Student: The target is the type I-E CRISPR-associated protein Cas6/Cse3/CasE from Actinomycetes.

Target sequence: MNAWLVQIHVDERHREARRELADVDRLHKILMKLLPDDLGDDARALAGLLFRVEQRAAATRLLVQTRLEPDLRRLPVGYARADVRPLGPFLEKLAAGACVHYRITANPVKRGGRHAGAQSGKIIPLRGADADAWWSRRAADCGLALRTLVGTPLDDVTGGRDGGGRVRHALTRFDGVGVIVDPDAARRAVLDGVGRAKSYGAGLLSLAPLAAGR

Starting minibinder: MTAQEIFEQIVSEQGGLVEQYKPDKEELEEILAKLRKAVEEKAKTLSPELAEELRELFREQAEYYRSR

Folding the sequences together gives this model.
Amino acid sequence: MNAWLVQIHVDERHREARRELADVDRLHKILMKLLPDDLGDDARALAGLLFRVEQRAAATRLLVQTRLEPDLRRLPVGYARADVRPLGPFLEKLAAGACVHYRITANPVKRGGRHAGAQSGKIIPLRGADADAWWSRRAADCGLALRTLVGTPLDDVTGGRDGGGRVRHALTRFDGVGVIVDPDAARRAVLDGVGRAKSYGAGLLSLAPLAAGR
Amino acid sequence: MTAQEIFEQIVSEQGGLVEQYKPDKEELEEILAKLRKAVEEKAKTLSPELAEELRELFREQAEYYRSR
């Protein structure tokens, strides 16, 4: 199966790169430059582009996953410390019973029911314990039996839409240890992403094996 | 309660995704140093036998990451 993981160490000394990290619409457009520009309106979904921003006190790392081979030469100067590796061999080796460390930044939501009055049909963000419960349910669909779950609330991300509206997305990062119970489901979840707001840095499920796990 | 359960919680709170990220040597050692620190702080609260089991789990994980 074809998948690539790009790791970018953003040079925050560049003023333009700092501005782009603060503006998810611009960041998403820059990351899409890794891909052919003739993919059309559904380019992100067609290429399977997913990403996660990992901010540290002094440094920012971007993880970008695609199903099409990325071209690192298209990145701006502030993103020049980047490397790419094929992810397919790792995904092919996922096996039932494997113990893995997982990480995912997600946009946990629920939809207001028909009986919710003004909330009917609306997307309602989930936080805290409700977000944790959301991930527990989604992880089962991903073929993971979770052993641990650590939810870390992140700053909301806001982006624009064509037509001038702004959309705010609640983000939670989930870390933990799980066991692969359905490796095909886990592969699909990694490749397709989990949940909403994928253009806003949500949905990238990352897995790593644990040597000491059973 | 078991060393494995304790280790898994520490990994969940402190560990990076070394295999997927493929960190350079300097970043890998920084990740392992943070994980080791958390393991040693936890070990101080455990019986000597359980503390040694936890340290062994850390050493096995560190060796695995360095061999990649």

Tutor: All structures and binding outcomes here are computed predictions, not measurements.

Student: The first trial mutates the binder with E8L. Is predicted binding increased, decreased or unchanged?

Tutor: Decreased. E8, in the binder's first helix, forms a salt bridge with target R147 and rests against target V177. Leucine keeps the V177 contact but cannot pair with arginine, which probably explains the loss. The starting design remains the current lead.

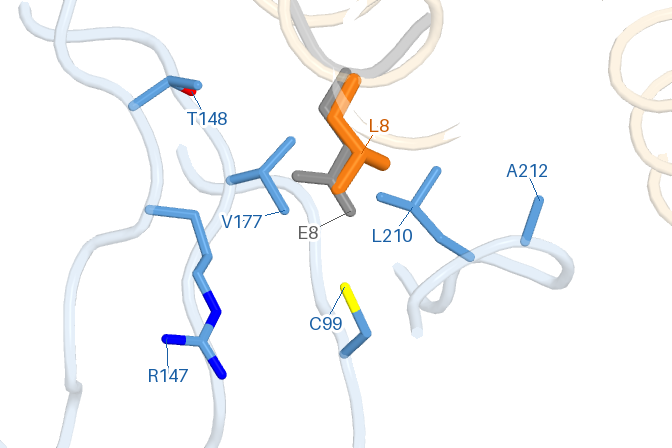
E8L, with the old side chain gray, the new one orange and target residues, including R147 and V177, blue. These views use one predicted model apiece and draw its polar contacts as dashes; a bond that most other predictions lack is treated as absent in the text.

Student: How should Y21Q rank against the current lead?

Tutor: Level in predicted binding, so it is not kept. The tyrosine in the binder's loop lies against target L63, whereas glutamine only grazes target R85. That aromatic contact seems dispensable.

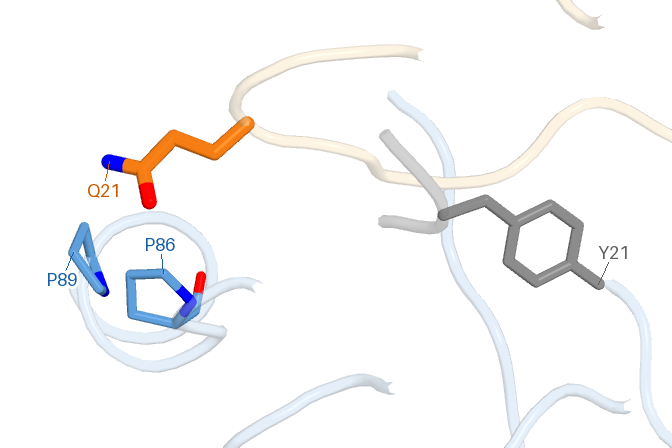
Y21Q near target P86 and P89, with the old binder laid onto the new pose.

Student: What verdict would you give K22T?

Tutor: Neutral; modelled binding is flat, and the lead stands. This loop position trades packing against target R85 for a hydrogen bond to it, apparently an even exchange.

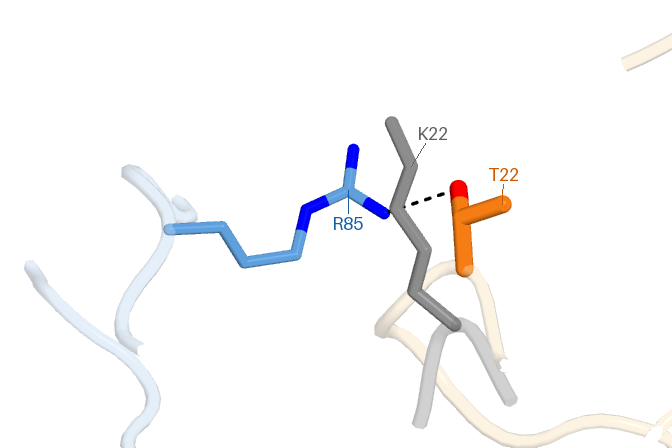
K22T beside target R85.

Student: How would you classify E8R with E27A?

Tutor: Predicted binding decreases. The new arginine gains contacts with target R214 but puts a positive charge beside target R147. In the binder's second helix, alanine gives up E27's salt bridge to target R61. Either mutation could be responsible.

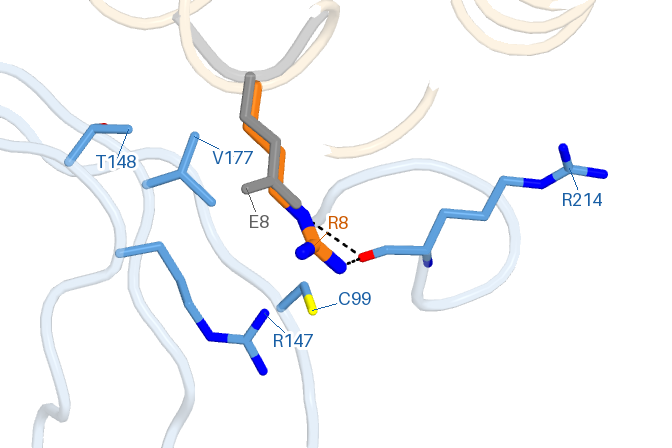
E8R with target R147, V177 and R214.

Student: Where does S12V rank?

Tutor: Below the current lead in predicted binding. S12, in the binder's first helix, hydrogen-bonds to target T148. Valine touches target V150, D175 and G176 but has no hydroxyl, and the added packing seems not to repay the lost bond.

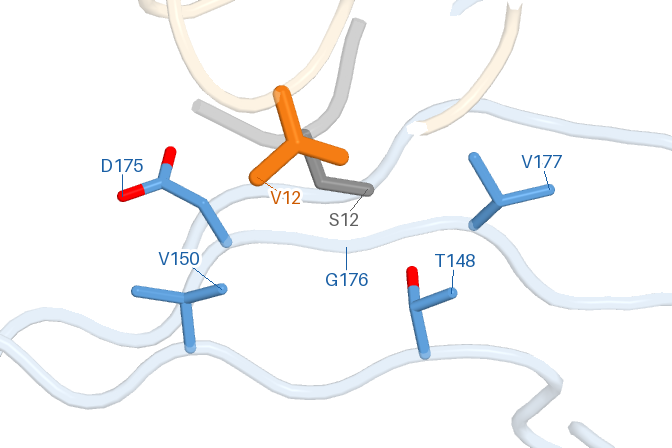
S12V with target T148, V150, D175 and G176.

Student: What is the verdict on S12M with Q61D?

Tutor: Strongly unfavourable; expected binding drops sharply. In the lead, binder S12 bonds to target T148, while Q61 in the third helix lies against target L210 and A211 and bonds to the latter's backbone. The variant cannot be placed reliably, so its contacts are unknown.

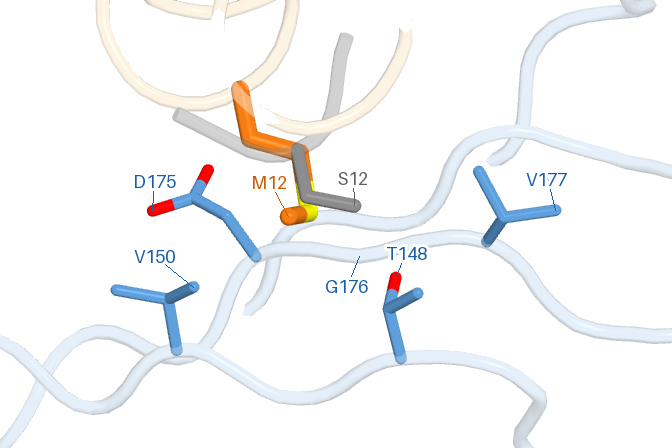
S12M with target T148, V150 and G176.

Student: Does E8Q with E19S increase binding, decrease it or leave it unchanged?

Tutor: It decreases predicted binding. Glutamine keeps the contact with target V177 but loses the salt bridge to R147. Binder loop position 19 only skims the target before and after. The lost pairing is a plausible cause, echoing E8L, though it is not isolated here.

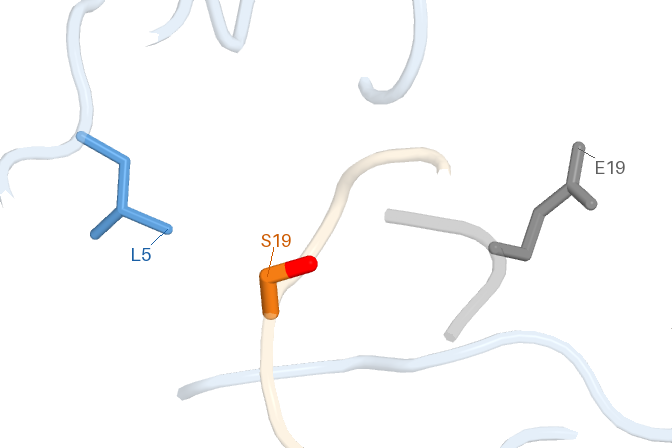
E19S near target L5, with the old binder laid onto the new pose.

Student: How does S12Y with Q61W compare with the current lead?

Tutor: Far below it in the predictions. Bulky rings replace side chains that bond to target T148 and the A211 backbone. Crowding is conceivable, but no trustworthy pose emerges to show it.

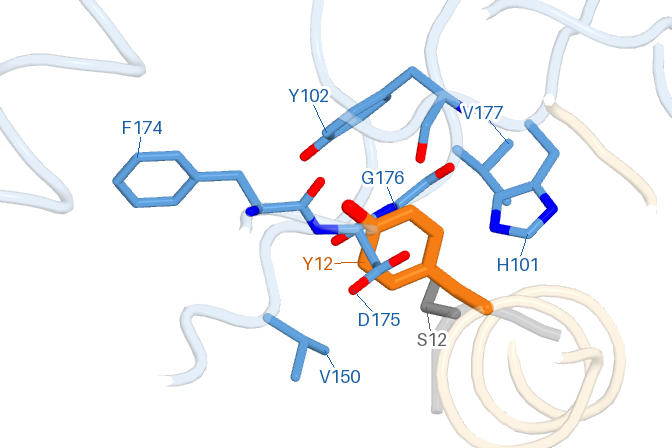
S12Y near target H101, V150 and F174, with the variant laid onto the earlier design's pose.

Student: What is your verdict on L17F with E19D?

Tutor: Favourable; predicted binding goes up, and this becomes the current lead. In the binder's loop, L17 touches target H101, while phenylalanine spreads across target H101, Y102, R103, S206, L207 and A208. Aspartate turns the scarcely engaged position 19 into a salt bridge with target R61, although it also approaches the negative E54.

Nearby, binder Y21 gains contact with target D83, and binder Q20 gains a backbone bond to target R85 while leaving S206 and L207. Both the broader packing and the charge pair may help; this trial cannot separate them.

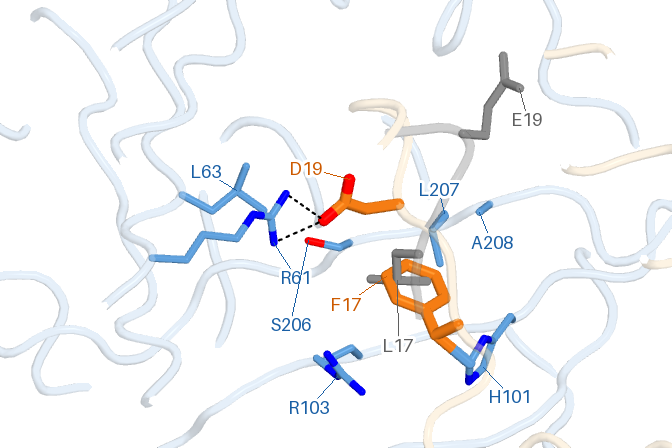
L17F and E19D with target R61, H101, R103 and S206 to A208.

Student: How would you classify S12T with E60K?

Tutor: Predicted binding is about unchanged, so neither is kept. Threonine retains a hydroxyl and the bond to target T148, adding packing against T148, V150 and G176. In the binder's third helix, lysine loses E60's salt bridge to target R214. The effects may be small or may cancel.

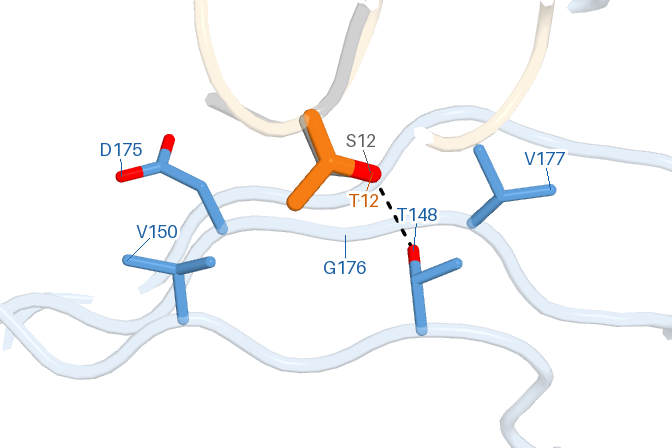
S12T with target T148, V150 and G176.

Student: Where would you place S12I with Y64H?

Tutor: Far below the current lead in modelled binding. Isoleucine removes the hydroxyl that bonds to target T148, and histidine replaces a third-helix tyrosine resting on target P209 and A211. The variant's placement is too uncertain to reveal which matters more.

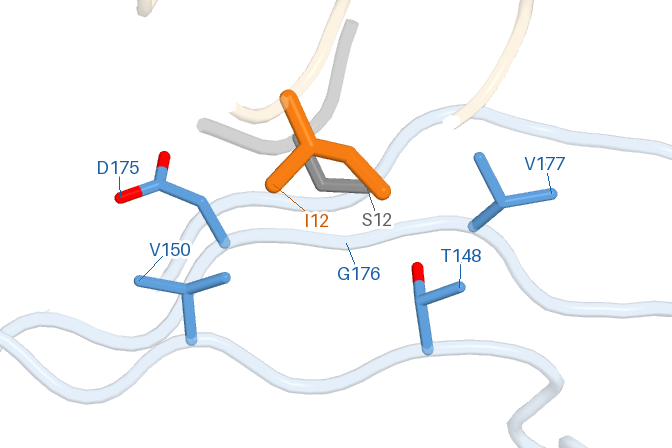
S12I with target T148, V150 and G176.

Student: What verdict does Y21E get?

Tutor: Favourable; computed binding rises, and it joins L17F and E19D in the current lead. By now the loop tyrosine touches target L5, Q7, D83 and R85, with a hydrogen bond to D83. Glutamate keeps only the R85 contact. A negative charge may suit that arginine's surroundings, though no salt bridge appears.

The backbone bond to target R85 also passes from binder Q20 to K22, and binder E60 gains contacts with target A212 and G213, so the benefit may be indirect.

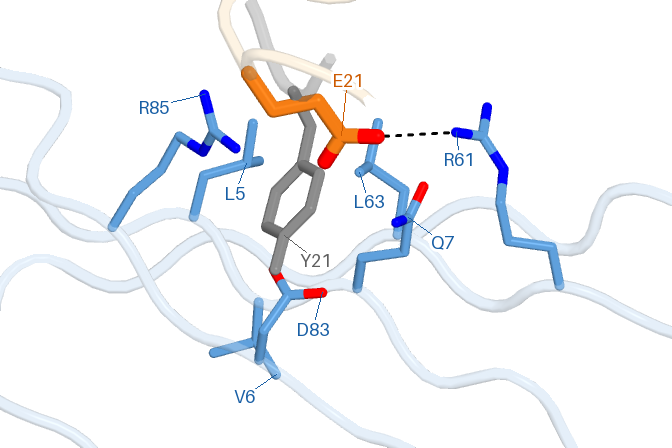
Y21E with target L5, Q7, D83 and R85.

Student: What effect does S12T with V18A have?

Tutor: A large decrease in predicted binding. Threonine again holds target T148. Binder V18, in the loop, only brushes target A208, while alanine settles against target R103. Elsewhere, target R85 loses its bond to binder K22 and has the like-charged binder R68 nearby. Since threonine is tolerated in the earlier pair, suspicion falls on V18A.

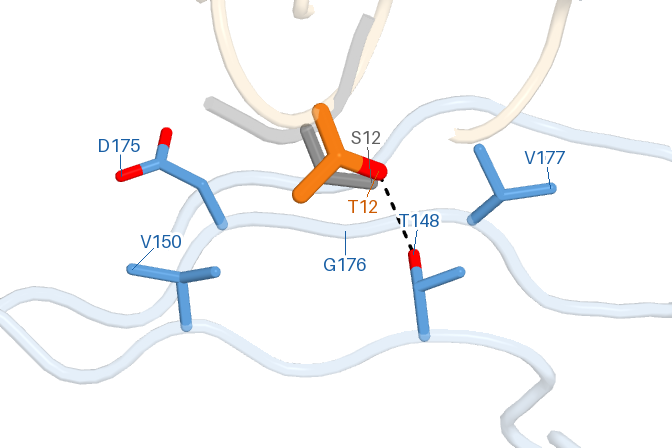
S12T with target T148, V150 and G176.

Student: How should E8H rank?

Tutor: Far below the current lead in predicted binding. Histidine preserves packing with target V177 and L210 but loses the salt bridge to R147. Every replacement tried here removes the negative charge, suggesting that packing alone is not enough.

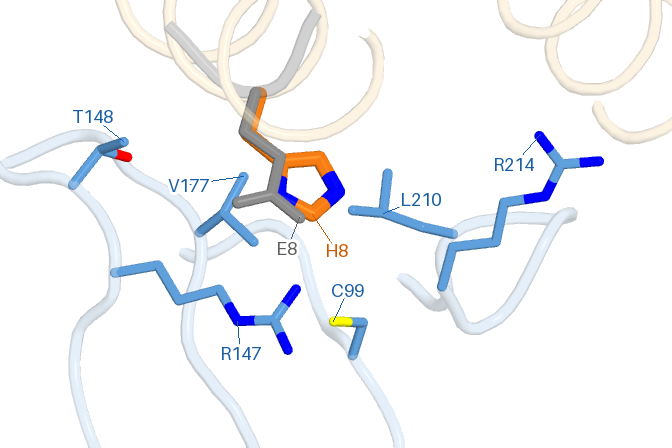
E8H with target R147, V177 and L210.

Student: What is the verdict on V18A with E60K?

Tutor: Strongly unfavourable; modelled binding falls steeply. Lysine gives up E60's contact with target A212 and its bond to the G213 backbone. Binder position 18 makes only glancing contact either way, so its contacts explain little.

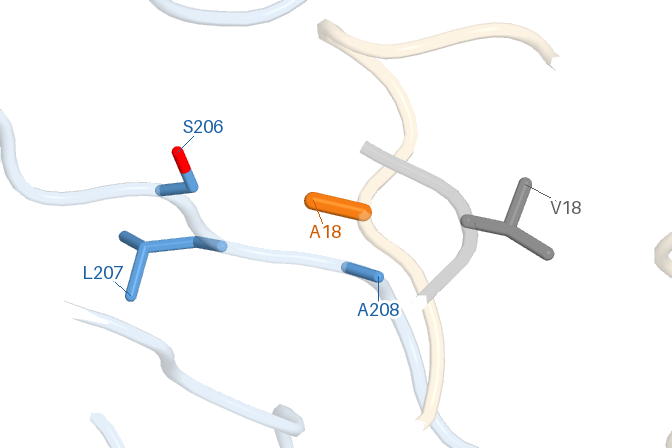
V18A with target S206, L207 and A208.

Student: How would you classify E27K?

Tutor: Predicted binding is greatly decreased. In the current lead, binder E27 merely skirts target Q7 and H9. Lysine lies against the positive target R56, the pose shifts, and the binder loses contacts with target A212 and R103. Charge repulsion is a reasonable inference.

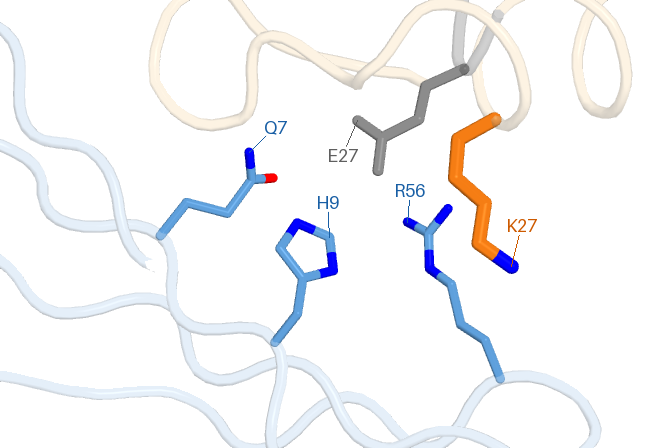
E27K with target Q7, H9 and R56.

Student: Where does E60K alone rank?

Tutor: Level with the current lead in predicted binding, and it is not kept. Lysine still touches target A212, and the bond to the G213 backbone appears expendable. This points to V18A as the main liability in their pairing. Perhaps valine helps shape the binder's loop.

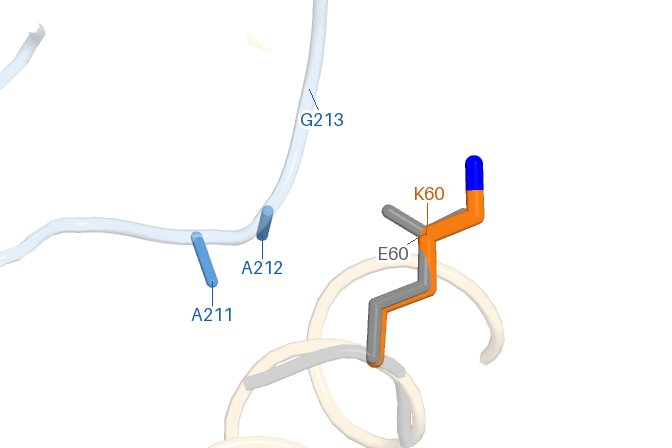
E60K with target A211, A212 and G213.

Student: What verdict would you give V11M with D19W?

Tutor: Strongly unfavourable; expected binding goes well down. V11, in the binder's first helix, nestles against target H101 and L210, which methionine hardly contacts. Tryptophan meets target F90 but forfeits aspartate's salt bridge to R61 and contact with L63. Both losses could contribute.

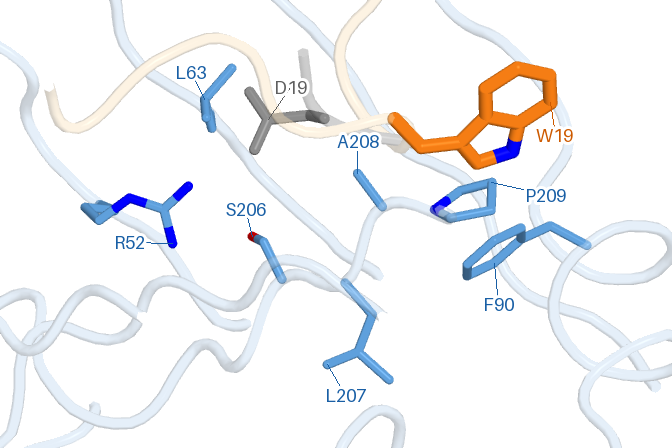
D19W with target R52, L63 and F90.

Student: Which design comes out best overall?

Tutor: The one carrying L17F, E19D and Y21E. It is predicted to bind far better than the start, with a confidently modelled interface.

Final sequence: MTAQEIFEQIVSEQGGFVDQEKPDKEELEEILAKLRKAVEEKAKTLSPELAEELRELFREQAEYYRSR

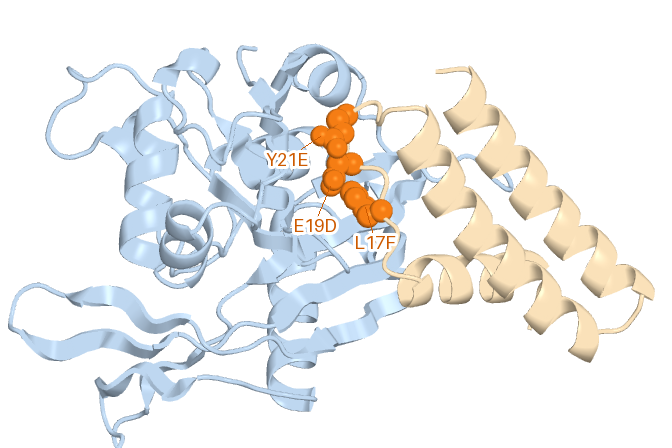
The final complex, with the target pale blue, the binder pale orange and the side chains changed by L17F, E19D and Y21E as orange spheres.

Student: What does this target want from a binder?

Tutor: In the binder's first helix, the predictions favour glutamate at 8 to pair with target R147, and a small hydroxyl side chain at 12 to bond with target T148. In the loop, they favour phenylalanine at 17, spanning target H101 to R103 and S206 to A208, together with aspartate at 19 facing target R61. They also favour glutamate at 21 beside target R85 and, by inference, valine at 18.

Binder V11, Q61 and Y64 together cover target H101 and P209 to A212. They seem worth keeping, although each is changed only alongside another mutation. Binder positions 22 and 60 look more tolerant.

The predictions argue against removing the charge at 8, losing the hydroxyl at 12, shrinking 18 to alanine, or placing a positive charge at 27 near target R56.